Substitutions in a minibinder against a dual specificity phosphatase

The target is a dual specificity protein phosphatase family protein from the FCB group.

Target sequence: MDFVLDNIAIGSYEDAVNLSALEDHDITAVLDLTVETSYSLPPSILKLKVPMEDCMPMNHEHIRMALRWLRAVAEERKVLVHCLAGISRSTTMVLCYLYEEHGLSFQDAYTLIKSKRDRVQPHPALLESVQAYYNLTEDWQPTG

Starting binder sequence: RLPRGWQIAFRFRGENGAVAYAYDNFDPREYGQITSEEAARRLAEILGLPPDAPAEEVADEELR

A model of the two together, with the target as the first chain:
Amino acid sequence: MDFVLDNIAIGSYEDAVNLSALEDHDITAVLDLTVETSYSLPPSILKLKVPMEDCMPMNHEHIRMALRWLRAVAEERKVLVHCLAGISRSTTMVLCYLYEEHGLSFQDAYTLIKSKRDRVQPHPALLESVQAYYNLTEDWQPTG
Amino acid sequence: RLPRGWQIAFRFRGENGAVAYAYDNFDPREYGQITSEEAARRLAEILGLPPDAPAEEVADEELR
């Protein structure tokens, strides 16, 4: 898993089920963006599961619920945001968080995330749904 | 084997049918001081849902 902020990490399903890694990184909250995984966590770790299909537009209600939860728990907790591979769905959600909560442009948010986790590659269908969620008229795709 | 804590999982449904699953970690020693209904209200507030938002308590094997 790779920390994009001091309190927000992006990772895979393998990171999320590796309890030693969660403990070593002081993760006490997990945002699971998978439809395809099922697992349990210790009682000490908060979890929200927002099941999203990979390579598909995100549901706007899911975006809202996930961001509200993430904002609330990130105040006092280190949070792992994950999907299956930690490449697309989790990256896109953290893009929204950086845009909405830290005032970064999507490009600057992508550049920050990419600098911490080189393998990230948000899918165009996910990005299209994000632009619709924020009522943006200009398409954006990451460069680099 | 005595639990040291236990996790309640709730299925929440938004106004347009979006489903999410939230887990709240209750200490068993607090059992009887907070109900499943109170736990669901706390989670609904966090998610930005109405306090009476439809929530269903679910078992771990039913999570999806």

All structures and binding changes described here are computational predictions, not experimental observations.

The first variant, N16F, is predicted to diminish binding sharply. In the starting design, Asn16 sits in a binder loop, lying against the target's Glu61 and sharing a backbone hydrogen bond with it. With phenylalanine, the binder cannot be placed reliably. A large hydrophobic ring may be a poor neighbor for that carboxylate, or the loop may need asparagine's ease in turning.

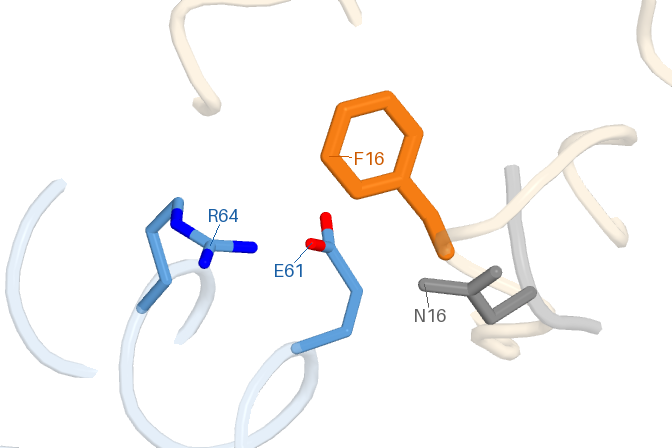
N16F beside target Glu61 and Arg64, with the old side chain gray, the new one orange and target residues blue. Dashes in these pictures mark polar contacts in a single prediction; a bond that most other predictions lack is treated as absent in the text.

G17Y, next door in the loop, is far inferior to the starting design by the score. Gly17 only grazes target Glu61, and the tyrosine variant has no dependable docking arrangement. Glycine allows backbone angles that other residues resist, so the cost may lie in the loop's shape.

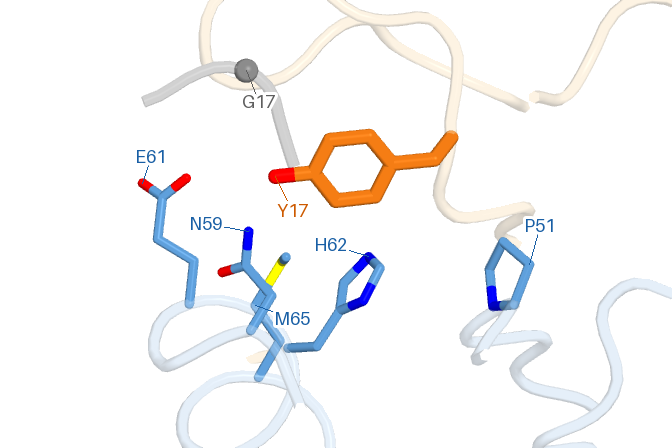
G17Y overlaid on the earlier design's pose, near target Asn59, Glu61 and His62.

Y23S is predicted to boost binding greatly and becomes the best design so far. Tyr23, on the binder's second strand, pairs backbone to backbone with target Lys47 and rests against that residue. Serine keeps the pairing and adds a hydrogen bond to the Lys47 backbone, which suggests that a short hydroxyl suits this strand edge better than a ring. Binder Gln7 also reaches target Pro43, and Gly17 gains a backbone hydrogen bond to Glu61, although binder Ala20, Tyr21 and Asn25 give up some contacts.

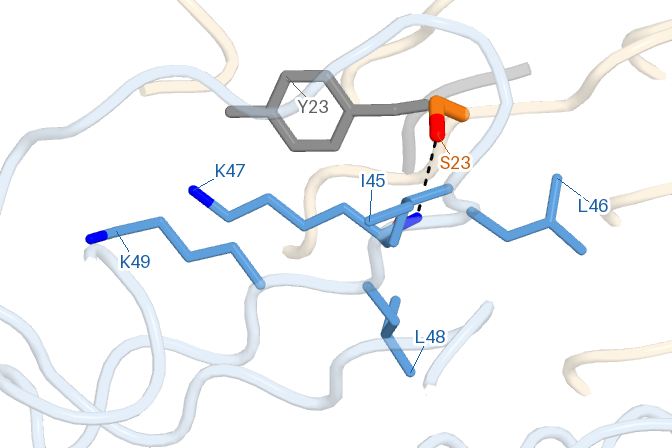
Y23S alongside target residues Ile45 to Lys49.

Combining A22G, S23H, I46T and L47V gives a variant far inferior by the score, with no trustworthy placement. Ala22 only brushes the target strand, but glycine could loosen the binder's own, and histidine removes the Ser23 hydroxyl. On the binder's second helix, Ile46 touches target Trp69, while Leu47 meets Leu48, Met65 and Trp69. Smaller replacements would probably cover this hydrophobic patch less well, though the four effects cannot be separated.

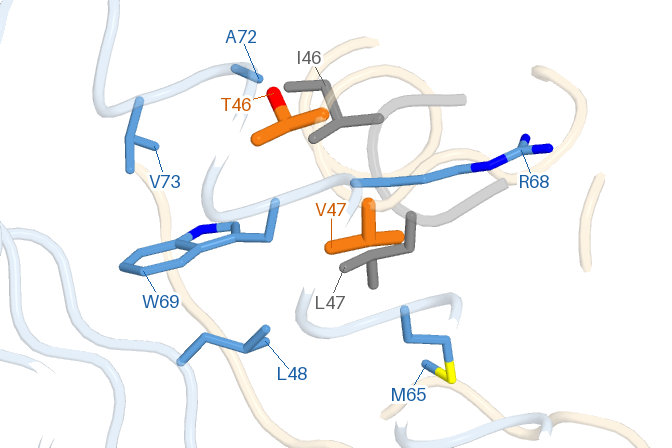
L47V and I46T near target Leu48, Met65, Arg68 and Trp69.

A large drop in binding is predicted for A18S, S23Y, L43F and A44R together. Binder Ser18 stays against target Glu61 and His62 and hydrogen bonds to Asn59 and Glu61, while binder positions 43 and 44 make no lasting target contact before or after. Restoring Tyr23 forfeits serine's extra bond to Lys47. That reversal is the likeliest culprit, since position 23 has already been tested alone.

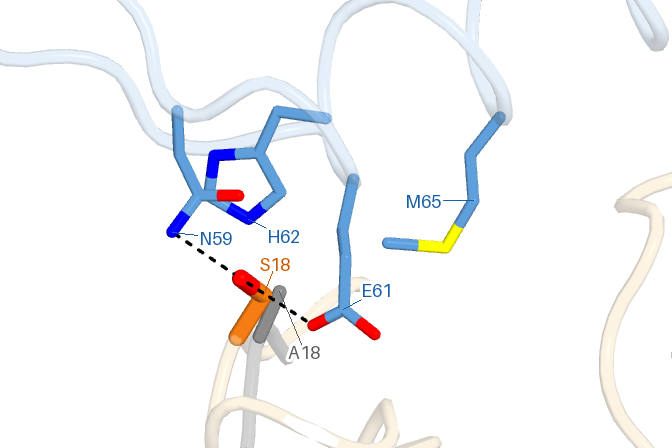
A18S among target Asn59, Glu61, His62 and Met65.

The variant with A18E, S23Y, I46V and R64Q also falls far below the best design so far by the score, and its position on the target is uncertain. Glutamate at 18 would put a negative charge beside target Glu61, Ser23 is lost again, and valine offers less surface to target Trp69. The binder's terminal Arg64, which lay against target Ser38 and Tyr39 and hydrogen bonded to Ser40, is replaced too. Any of these could contribute.

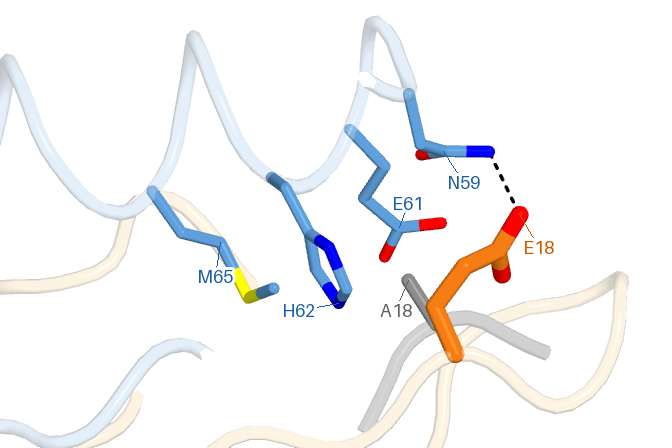
A18E near target Asn59, Glu61, His62 and Met65.

I46Y is predicted to diminish binding substantially. Binder Ile46 contacts target Trp69 and shares a backbone hydrogen bond with Arg68. Tyrosine spreads over Trp69, Ala72 and Val73, and the backbone bond moves to Trp69. The binder loop around Asn16 also loses hydrogen bonds to Glu61 and picks up one to Asn59. The broader contact brings no benefit, perhaps because the ring changes how the helix sits.

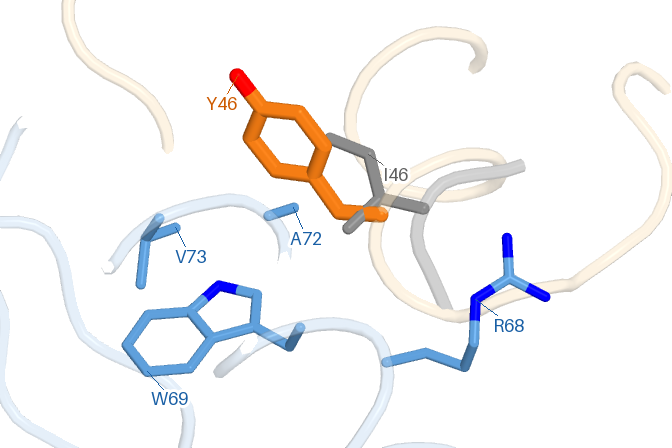
I46Y beside target Arg68, Trp69, Ala72 and Val73.

By the score, D24V is much inferior. Aspartate and valine alike only skim target Leu46 from the binder's second strand, so the hydrophobic side chain gains nothing there. The Asn16 loop again shifts its bonding from target Glu61 to Asn59. The local contacts do not explain so large a loss.

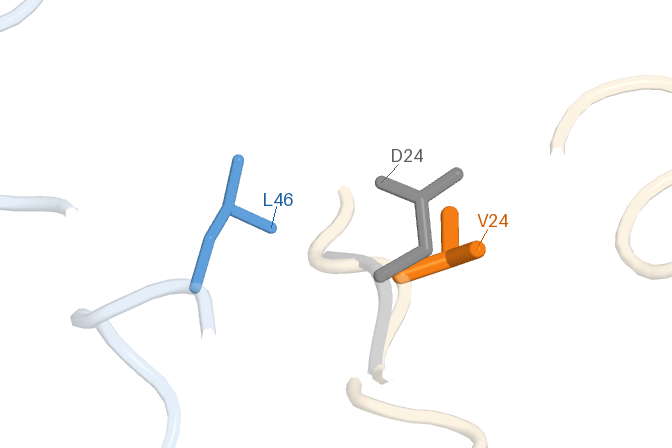
D24V next to target Leu46.

Together, G5R, N25T, P28A and A44R are predicted to boost binding, and all four are carried forward in the new best design so far. Arg5 reaches target Ser44 from a binder loop where glycine had no lasting contact. Thr25 preserves asparagine's hydrogen bond to the backbone of target Pro43 but loses the contact with Leu46. Binder positions 28 and 44 stay out of the interface, and Ala20 regains target Met65. The longer reach of Arg5 is a plausible contributor, but this variant does not isolate it.

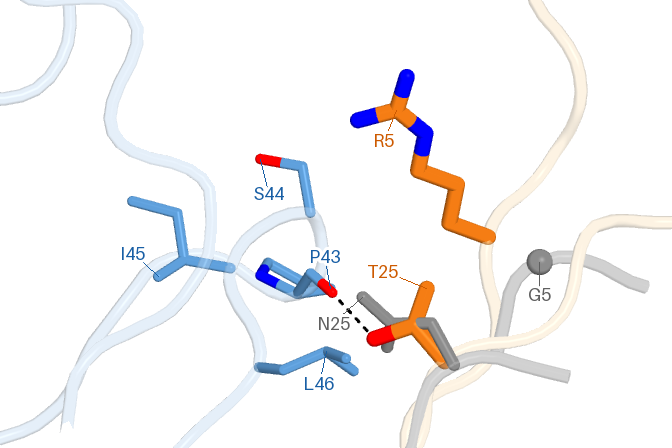
N25T and G5R beside target Pro43, Ser44, Ile45 and Leu46.

L47R is predicted to diminish binding severely. Binder Leu47 nestles among target Leu48, Met65 and Trp69. Arginine leaves all three, lies against Leu46 and brings its positive charge close to target Arg77. Lost hydrophobic packing and charge repulsion are both reasonable explanations.

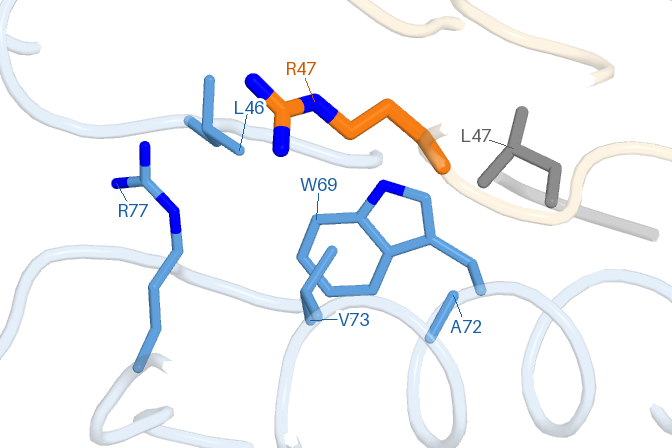
L47R near target Leu46, Trp69 and Arg77, with the old binder overlaid on the new pose.

G32A is superior by the score and is kept in the best design so far. Neither residue makes steady contact with the target from the binder's first helix, so the gain may come from alanine's greater helix preference. Binder Thr25 now touches target Leu46, Asn16 trades Glu61 for a backbone hydrogen bond to Asn59, and Glu15 sits near the like charge of Glu61. Much the same loop rearrangement accompanies I46Y and D24V, so by itself it probably does not explain their losses.

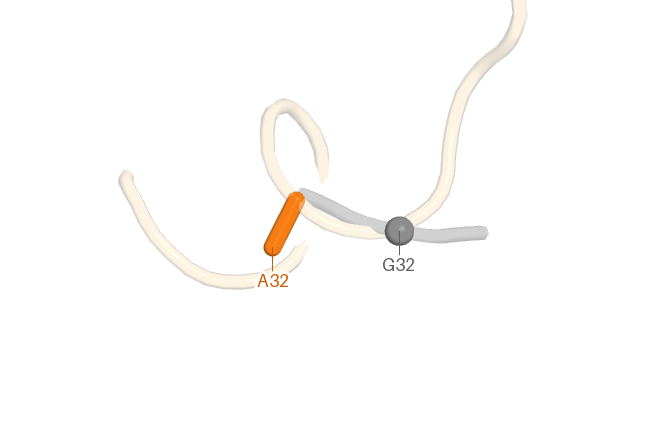
G32A, with no target residue close enough to be drawn.

With Q7H, E15V, N16E and L49Y, predicted binding is greatly diminished and no convincing complex emerges. The replaced binder residues all met the target: Gln7 at Pro43, Glu15 at Glu61, Asn16 at Asn59 and Leu49 at Met65. Valine removes one negative charge near Glu61, but Glu16 puts another close by, and tyrosine may be too bulky beside Met65. Which matters most is unresolved.

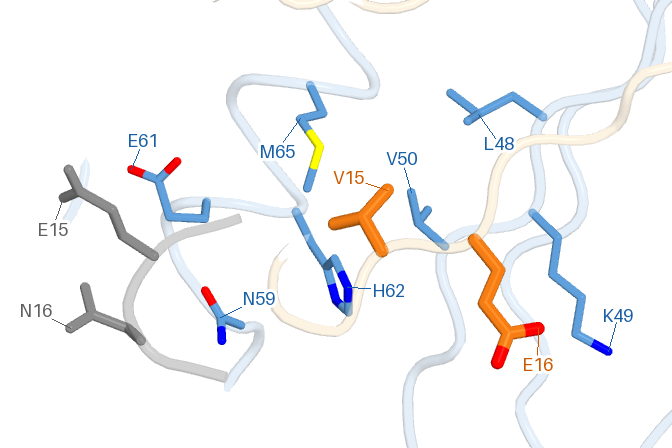
E15V and N16E overlaid on the earlier design's pose, near target Asn59, Glu61 and His62.

The set G17K, A18V, D24A and R64Q scores as far inferior. Binder Gly17 lightly touched target Asn59 and Ala18 lay against Glu61 and His62, whereas neither lysine nor valine holds a contact. Their neighbors Asn16 and Val19 lose backbone hydrogen bonds to the target as well. Ala24 grazes target Leu46 as aspartate did, and Gln64 has only a faint version of arginine's contact with target Ser38. The pattern suggests that larger residues lift the loop away, without singling out one substitution.

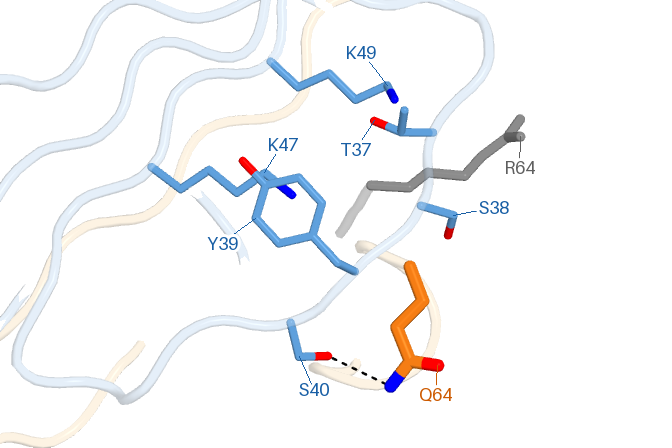
R64Q near target Ser38, Tyr39 and Ser40.

R5N is predicted to diminish binding. Binder Arg5 rests against target Ser44, which the shorter asparagine hardly reaches, and binder Ala18 loses its contact with His62. This supports the idea that a long side chain is useful at position 5, although length and charge change together here.

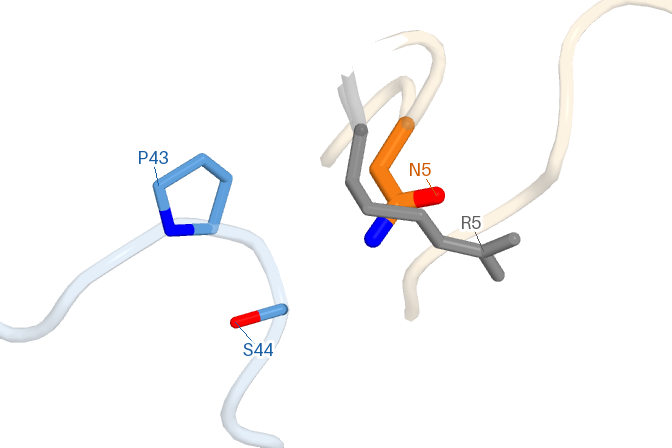
R5N beside target Pro43 and Ser44.

For L47N, the prediction is a steep loss of binding. Asparagine touches target Leu46 and Trp69 and hydrogen bonds to the latter, but gives up leucine's contacts with Leu48 and Met65 and its backbone bond to target Arg64. The whole binder shifts, with Arg5, Gln7 and Ala20 losing their partners as other contacts form. Since a neutral polar residue fares badly as well as a charged one, hydrophobic fit seems to be what position 47 supplies.

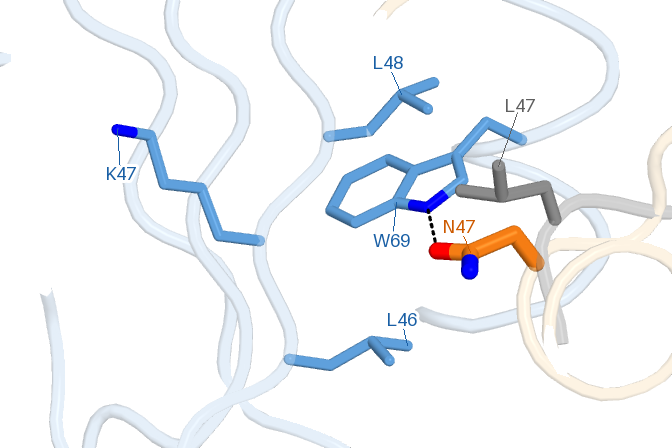
L47N near target Leu46, Leu48 and Trp69, with the old binder overlaid on the new pose.

T25Y is inferior by the score. Binder Thr25 hydrogen bonds to the backbone of target Pro43 and touches Leu46, while tyrosine exchanges both for packing against Pro43 and Ser44. The binder loop at 15 and 16 also regains its bonds to Glu61. Both asparagine and threonine make the Pro43 bond, so a short polar side chain appears to suit this spot better than a ring.

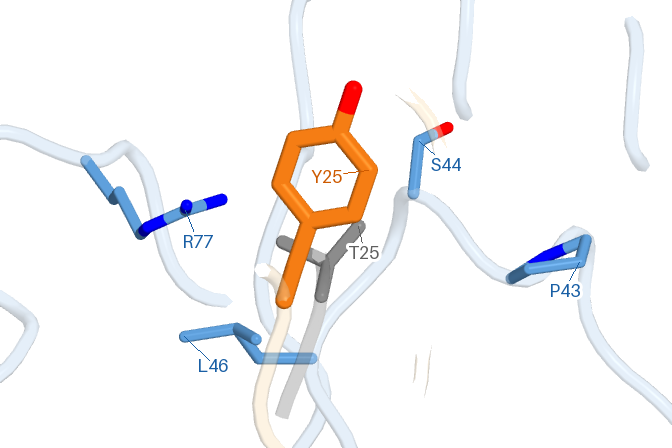
T25Y among target Pro43, Ser44, Leu46 and Arg77.

A18Y, T25W, G48A and D60T are predicted, as a group, to diminish binding heavily, and the variant has no reliable binding mode. Large rings replace binder Ala18, which fit against target Glu61 and His62, and Thr25, which bonded to Pro43. Binder Gly48 had a backbone hydrogen bond to target Arg64 that alanine might strain, while Asp60 only brushed Ser40. Crowding is plausible, but cannot be assigned to one site.

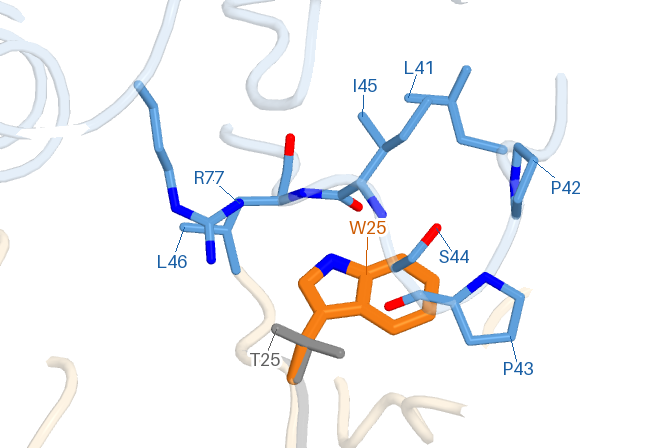
T25W overlaid on the earlier design's pose, near target Pro43, Ser44 and Leu46.

The combination of V19A, L49T, D60S and L63N is far inferior by the score. Binder Ala19 retains valine's backbone hydrogen bond to target His62, and Thr49 still touches Met65 as leucine did. In the binder's tail, Ser60 loses a marginal contact with target Ser40, and Asn63 loses leucine's contact with Lys47. These modest changes do not fully explain the drop; trimming three hydrophobic side chains may also weaken the binder's own fold.

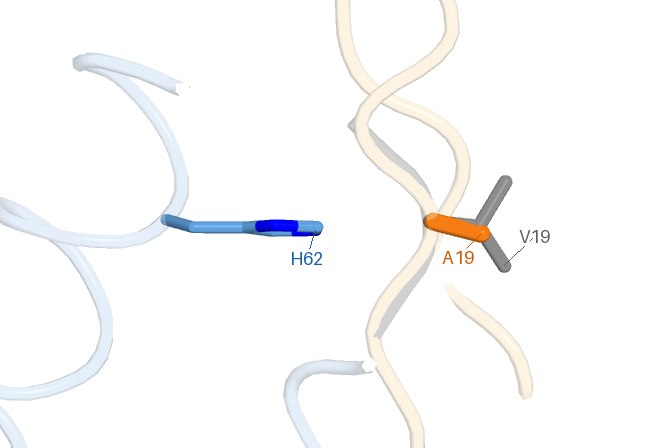
V19A next to target His62.

The best design overall is the one completed by G32A. It carries G5R, Y23S, N25T, P28A, G32A and A44R, is far superior to the start by the score, and has a confidently predicted interface.

Final binder sequence: RLPRRWQIAFRFRGENGAVAYASDTFDAREYAQITSEEAARRLREILGLPPDAPAEEVADEELR

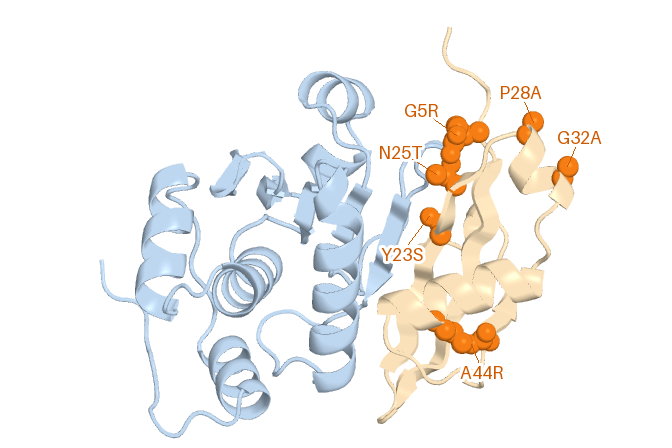
The final complex, with the target pale blue, the binder pale orange and side chains that differ from the start as orange spheres.

The predictions favor a binder that pairs a strand with the target's, through the backbones of Tyr21 with target Lys49 and Ser23 with target Lys47. Short polar side chains do best along this edge: serine at 23 to bond to the Lys47 backbone, and threonine at 25 to bond to that of Pro43. Tyrosine is disfavored at both. Nearby, a long arginine at binder position 5 reaches target Ser44.

The hydrophobic patch of target Leu48, Met65 and Trp69 is best served by binder Leu47 and Ile46, with Ala20 and Leu49 also against Met65. The predictions argue against charged or polar residues at 47 and a large ring at 46. By target Asn59, Glu61 and His62, they favor keeping the compact Asn16, Gly17 and Ala18 and avoiding aromatic bulk. Outside the direct contacts, they favor retaining binder Asp24 over valine, and alanine over glycine at 32, where it may steady the helix.